Sequence changes in a minibinder for an EscE/YscE/SsaE family co-chaperone

The starting design is a helical minibinder of 81 residues, modelled against an EscE/YscE/SsaE family type III secretion needle protein co-chaperone from Endozoicomonadaceae.

Target sequence: MGKINNQTSQEEIKISELEERLIHDQSSDFRDHLMSQLFDQLIKLKNLRNKGMSPEEYNRIESLILAVSAAGETVSKAWDKHHKKSLQPSI

Starting design: SSAAQEFKEAADNFDPDGDEESKKKLFKSYRKVTKEALGEEEEEEDEEEVEEELARLGMSAQQLVISVAFNAIAVTDIIAN

Modelled complex:
Amino acid sequence: MGKINNQTSQEEIKISELEERLIHDQSSDFRDHLMSQLFDQLIKLKNLRNKGMSPEEYNRIESLILAVSAAGETVSKAWDKHHKKSLQPSI
Amino acid sequence: SSAAQEFKEAADNFDPDGDEESKKKLFKSYRKVTKEALGEEEEEEDEEEVEEELARLGMSAQQLVISVAFNAIAVTDIIAN
């Protein structure tokens, strides 16, 4: 009889479970959820940048804006690899 | 900044089916960006240390992508607040 461990990673989110969610995400609901959260953070960063700040802070925010955009790019690439398969590349 | 540029390049070249170098560059560059954004001391990790840590964690390309996304959300939340 196996042991039940339904609390294996409440705080440390089971990355393997999230990976399976992305792989089985045929409707793109999970991808869209991640992208939406990243987009919200991107908007927060851009709004923060519009306020006055030191040149050093400005540069760090600029860097993070680039990083959040790149993170979204990796999520999209991972989803596309498992669901689009390049069967019909977009125009 | 050079850290953000490295991360963007790593993301641009990232291949989820791909090689260990792709995962290593993404992991290393994102850790640099995160620490720089939080104003922490920049650390100088060589590639061998990054490879050992990544291998020890055993993350697949997909797991790394998700970890990066959640960390980007969390870091931005800290800074925006």

Binder helix 4 lays V65, I66, F70, I73 and T76 across a largely nonpolar helical surface that includes target L18, L34, L38, L45 and V75. Binder helix 1 and the following loop run along the target from S63 to K81, and helix 2 adds L26 against target T74. Polar links include binder S60 to target E19, binder D77 to target K44, and binder D15 and D17 to target K81.

All structures and binding effects here are model predictions, and none is an experimental measurement. Each mutant is compared with the parent sequence, meaning the best design up to that point.

1. With A4M and Q5W, the binder is predicted to bind more weakly. In helix 1 of the parent sequence, A4 sits against target S63 and L66, while Q5 only grazes L66. The mutant cannot be placed reliably on the target. Two larger side chains may crowd this close approach between helices, though their effects cannot be separated.

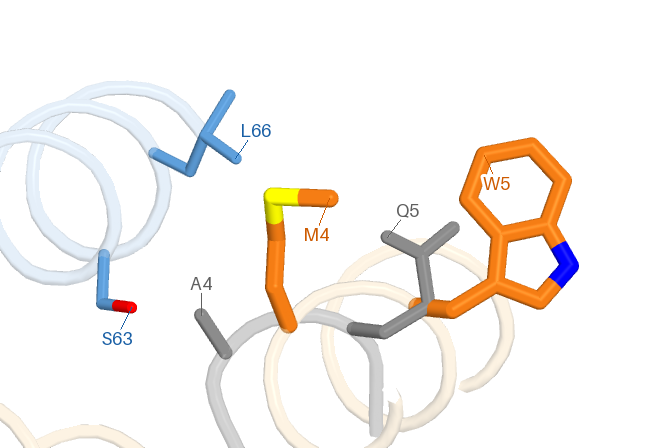
A4M and Q5W near target S63 and L66, with old side chains gray, new ones orange and target residues blue. Only one of the repeated predictions is pictured each time, with dashes for its possible hydrogen bonds; a bond that most other predictions lack is treated as absent in the text.

2. F70Y is computed to be favorable. In helix 4, the tyrosine rests against target L18 and L34 just as the phenylalanine does. Binder A69 also gains contact with target L34, while binder V68 leaves target A71. The change preserves the aromatic ring and adds a hydroxyl with no evident hydrogen-bond partner, so the benefit may come from slightly different seating of the helix. Y70 joins the parent sequence.

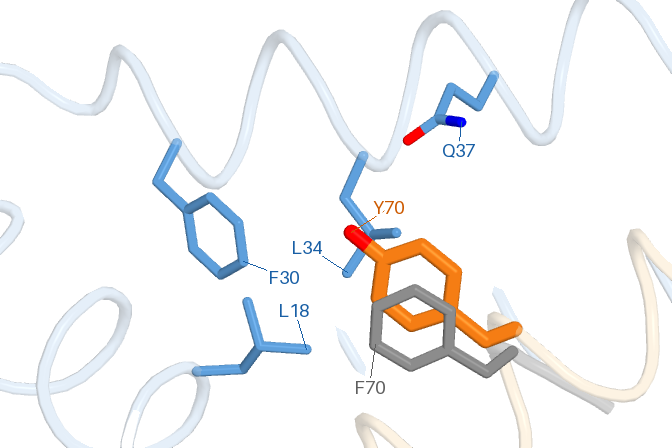
F70Y with target L18, F30, L34 and Q37.

3. The S60D mutant is predicted to bind much more weakly. Binder S60, in the loop before helix 4, hydrogen-bonds to target E19, and with aspartate the model finds no dependable binding arrangement. The likely reason is that a hydroxyl able to donate to the glutamate gives way to a carboxylate that repels it.

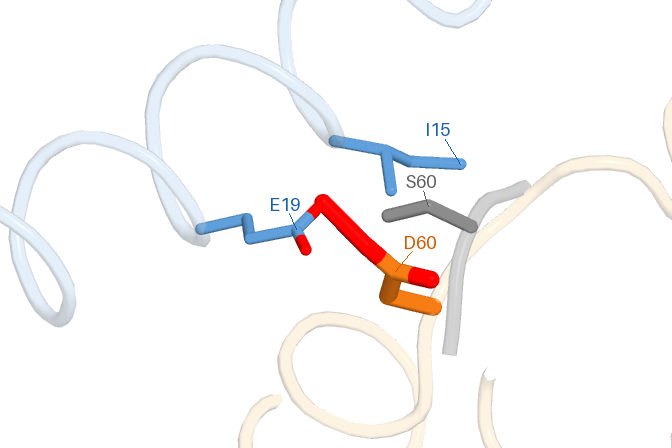
S60D beside target I15 and E19.

4. Together, F27V and E36D are computed to be strongly unfavorable. Both lie in helix 2, where F27 has no lasting contact with the target and E36 just brushes target R60 and S63. The mutant's placement is uncertain, and such sparse contacts do not explain why. Removing the ring could disturb the binder's own packing, and aspartate is a poorer helix former than glutamate.

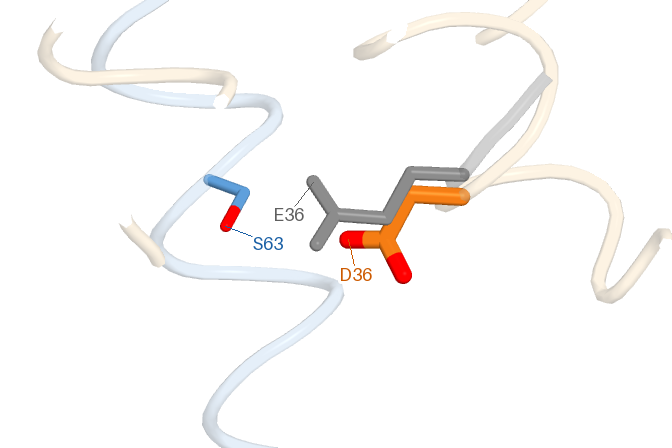
E36D near target S63.

5. S1Q with L38I gives a binder predicted to bind more weakly. The terminal serine hydrogen-bonds to target S63, whereas glutamine finds no stable partner. In helix 2, binder L38 skims target R60, and isoleucine makes no persistent contact. Binder A69 also leaves target L34 as binder V68 returns to target A71. Either the lost hydrogen bond or the shifted packing could contribute.

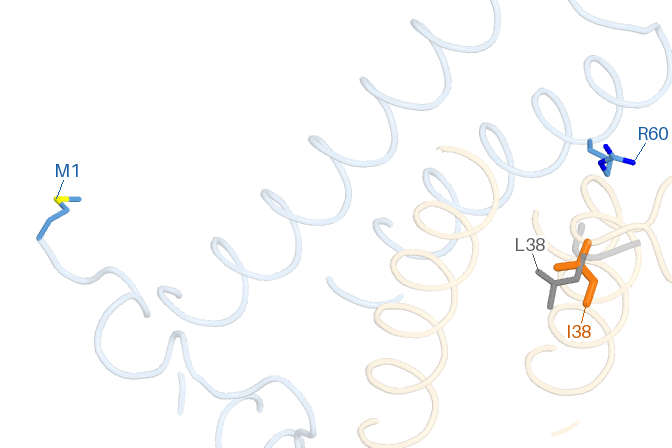
L38I with target M1 and R60.

6. R31K leaves predicted binding essentially unchanged. Neither side chain engages the target consistently from this helix 2 position, and both are long and positively charged. Binder I66 picks up a contact with target L22, without a clear benefit. The parent sequence keeps R31.

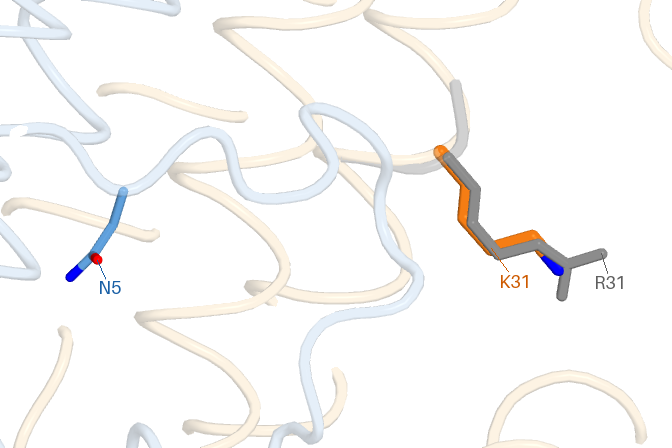
R31K and target N5.

7. For L26D, the computed effect is strongly unfavorable. The helix 2 leucine lies against target T74, and the aspartate mutant has no well-defined position on the target. A short, charged side chain probably cannot replace that nonpolar contact, and would be costly to shield from water.

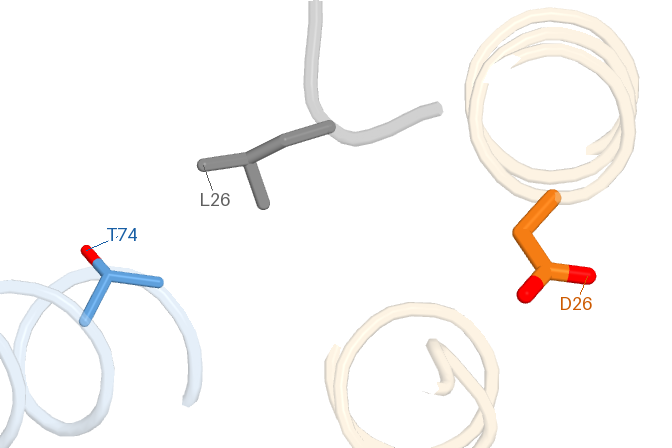
L26D near target T74, with the mutant superimposed on the parent's pose.

8. A binder carrying T76I and D77T is predicted to bind far more weakly. Late in helix 4, T76 contacts target Q41 and L45, while D77 hydrogen-bonds to target Q41 and forms a salt bridge with target K44. No reliable complex emerges for the mutant. Isoleucine adds bulk and removes a hydroxyl, and threonine at 77 removes the charge, so either could spoil the fit to this partly polar patch.

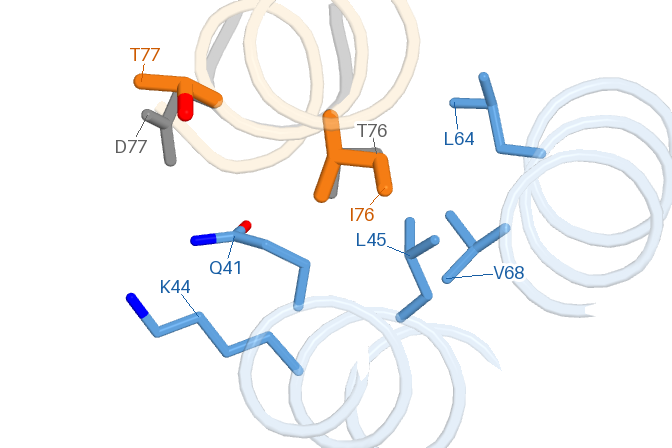
T76I and D77T with target Q41, K44, L45, L64 and V68.

9. I66R is computed to be very unfavorable. The helix 4 isoleucine nestles against target L18, and with arginine the binder's position becomes doubtful. Although target E19 is nearby, the site is largely hydrophobic, and the cost of burying a charge there plausibly outweighs any attraction to the glutamate.

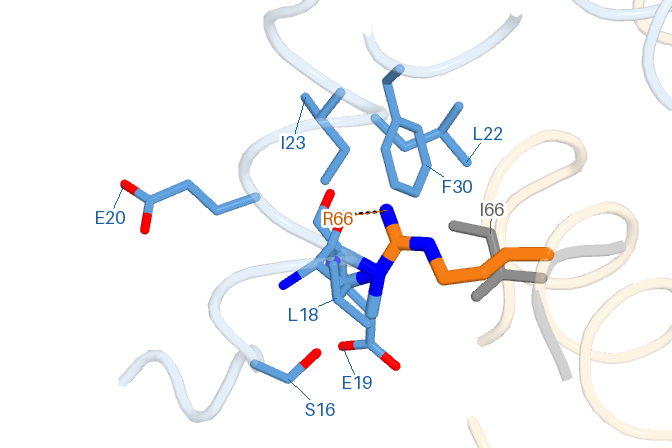
I66R among target S16, L18, E19, E20, L22, I23 and F30.

10. With L57Y, the binder is predicted to bind much more weakly. Neither residue maintains contact with the target from this position in helix 3, and the only contact lost is between binder A69 and target L34. That hardly accounts for so large an effect. The bulkier ring might alter how the binder's own helices fit together.

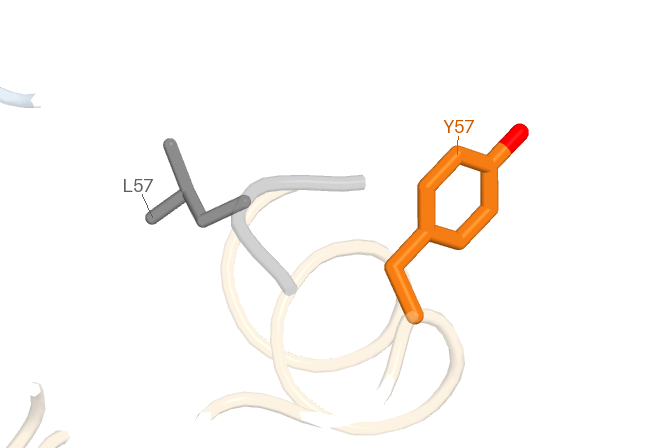
L57Y, with the parent superimposed on the mutant's pose and no target residue close enough to draw.

11. The combination of A4F, F7L and E40Y is computed to be strongly unfavorable. In helix 1, A4 meets target S63 and L66, and F7 covers target A67, A70 and A71; binder E40 is a loop residue with no regular target partner. The mutant does not dock convincingly. Those target alanines offer a shallow surface suited to a broad ring, which leucine may cover poorly, while phenylalanine may crowd position 4. Neither explanation is tested alone.

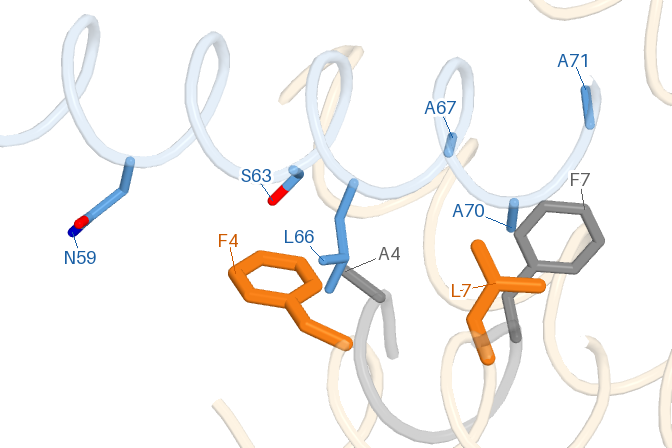
F7L and A4F with target N59, S63, L66, A67, A70 and A71.

12. N71I plus D77S is predicted to bind far more weakly. In helix 4, N71 has no sustained target contact, whereas D77 reaches target Q41 and K44. The mutant's binding mode is unresolved. Serine is shorter than aspartate and cannot form a salt bridge, which fits mutant 8 in suggesting a role for D77, but N71I could also contribute.

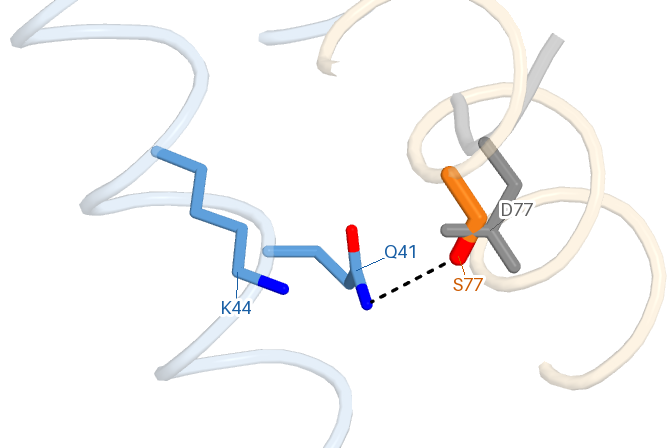
D77S beside target Q41 and K44.

13. The mutant with Y30S and I66L is predicted to bind more tightly. Binder position 30, in helix 2, has no steady partner on the target as either tyrosine or serine. At 66, leucine keeps the contact with target L18 and extends to target E19 and F30, while binder Q62 gains target L22. Leucine branches farther from the backbone than isoleucine and may fill this site better, while staying nonpolar, unlike the arginine of mutant 9. Its share of the gain is unknown, and both changes are carried forward.

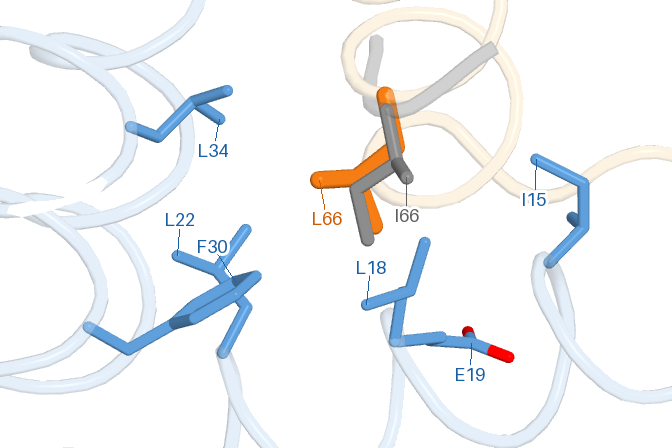
I66L among target I15, L18, E19, L22, F30 and L34.

14. A69D is computed to be highly unfavorable. From helix 4, the alanine lightly touches target L34, L38, A71 and V75, and the aspartate mutant cannot be positioned with confidence. These neighbors are all nonpolar, so the change probably forces a carboxylate into a small space with nothing to offset its charge.

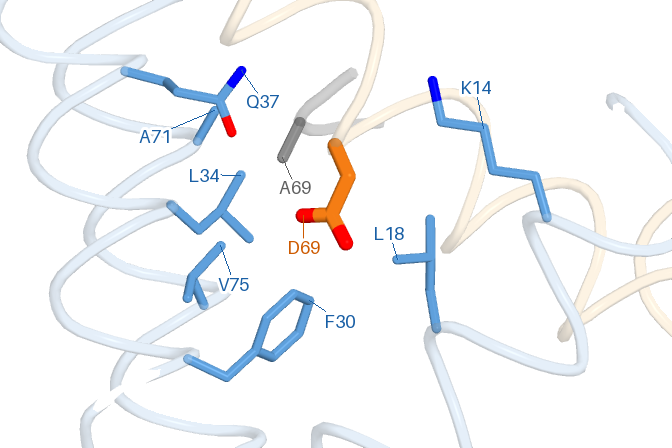
A69D with target K14, L18, F30, L34, Q37, A71 and V75, the mutant superimposed on the parent's pose.

15. With A4G, E52A and Q62A, the binder is predicted to bind much more tightly. Glycine trades the alanine's packing against target S63 and L66 for a backbone hydrogen bond to S63. Position 52, in helix 3, has no stable target contact before or after. In helix 4, A62 retains contact with target E19 but gives up the glutamine's contacts with target L22 and H82, including a hydrogen bond to the histidine. Meanwhile, binder V33 meets target A67 and binder E36 hydrogen-bonds to target S63. Smaller side chains may let the helices settle closer, consistent with the larger residues at position 4 in mutants 1 and 11. No single change can be credited, and all three enter the parent sequence.

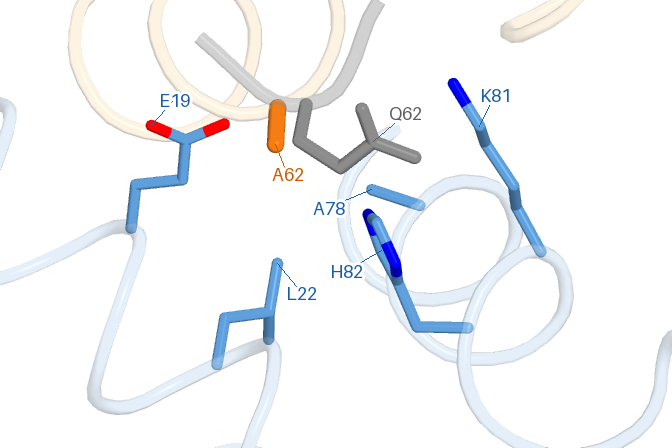
Q62A with target E19, L22, A78, K81 and H82.

16. T76I and D77T, now made in the updated parent sequence, are computed to be strongly unfavorable. Here T76 still lies against target Q41 and L45, and D77 hydrogen-bonds to Q41 without a salt bridge to K44. As in mutant 8, no trustworthy placement results. Loss of that salt bridge is therefore unlikely to be the whole explanation, and the fit around Q41 may matter in both cases.

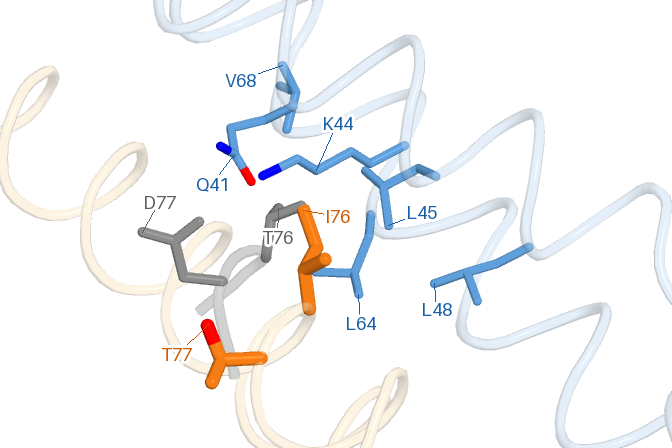
T76I and D77T with target Q41, K44, L45, L48, L64 and V68.

17. D12Y, D17G and I73V yield a mutant predicted to bind much more weakly. In helix 1, D12 sits near the like-charged target E73 and makes a backbone hydrogen bond to target K77. The loop residue D17 forms a salt bridge with target K81, and I73 in helix 4 fits against target Q37, L38 and Q41. The mutant's orientation is uncertain. Any relief of repulsion at position 12 may be outweighed by losing the salt bridge or shortening the side chain at 73.

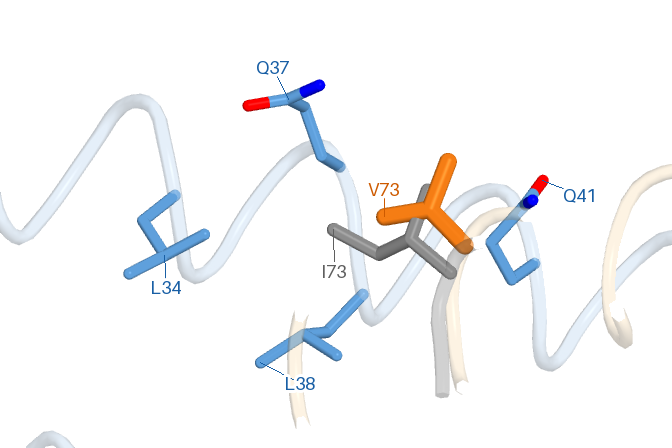
I73V near target L34, Q37, L38 and Q41, with the mutant superimposed on the parent's pose.

18. The pair A11L and D17E is computed to be very unfavorable. In helix 1, A11 lies against target A70, with its backbone hydrogen-bonded to target K77, and binder D17 pairs with target K81. The model gives no settled complex for the mutant. Leucine may be too large for this close contact, and glutamate, despite keeping the charge, may have the wrong reach.

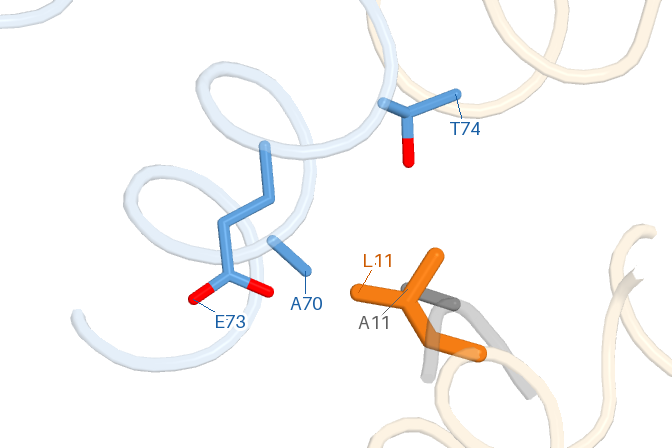
A11L beside target A70, E73 and T74.

The best design overall is mutant 15, which carries A4G, Y30S, E52A, Q62A, I66L and F70Y. It has a confidently modelled interface and is predicted to bind much more tightly than the starting design.

Final design: SSAGQEFKEAADNFDPDGDEESKKKLFKSSRKVTKEALGEEEEEEDEEEVEAELARLGMSAAQLVLSVAYNAIAVTDIIAN

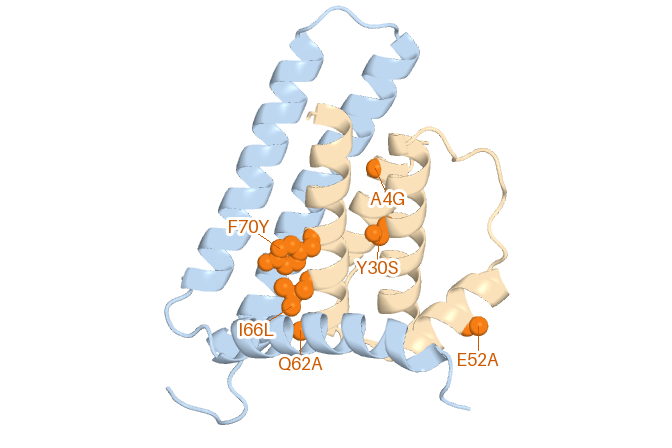
The final complex, with the target pale blue, the binder pale orange and side chains that differ from the start as orange spheres.

For this target, the predictions favor a hydrophobic face on binder helix 4: leucine at 66 against target L18, L22 and F30, tyrosine at 70 against target L18 and L34, and a small nonpolar residue at 69. Binder V65, I73, V75 and I79 extend that face, and L26 supports it from helix 2. Introducing a charge at 26, 66 or 69 is computed to be strongly unfavorable.

Around this core, the predictions favor a neutral hydrogen-bond donor at binder 60 facing target E19, where aspartate should be avoided. They also favor small residues at 4, 11 and 62, an aromatic ring at 7 over the target's alanines, D17 beside target K81, and T76 and D77 beside target Q41, although these preferences all rest on combined changes. Extra bulk where helix 1 approaches the target is best avoided, and even positions away from the interface, such as binder L57, can matter greatly to predicted binding.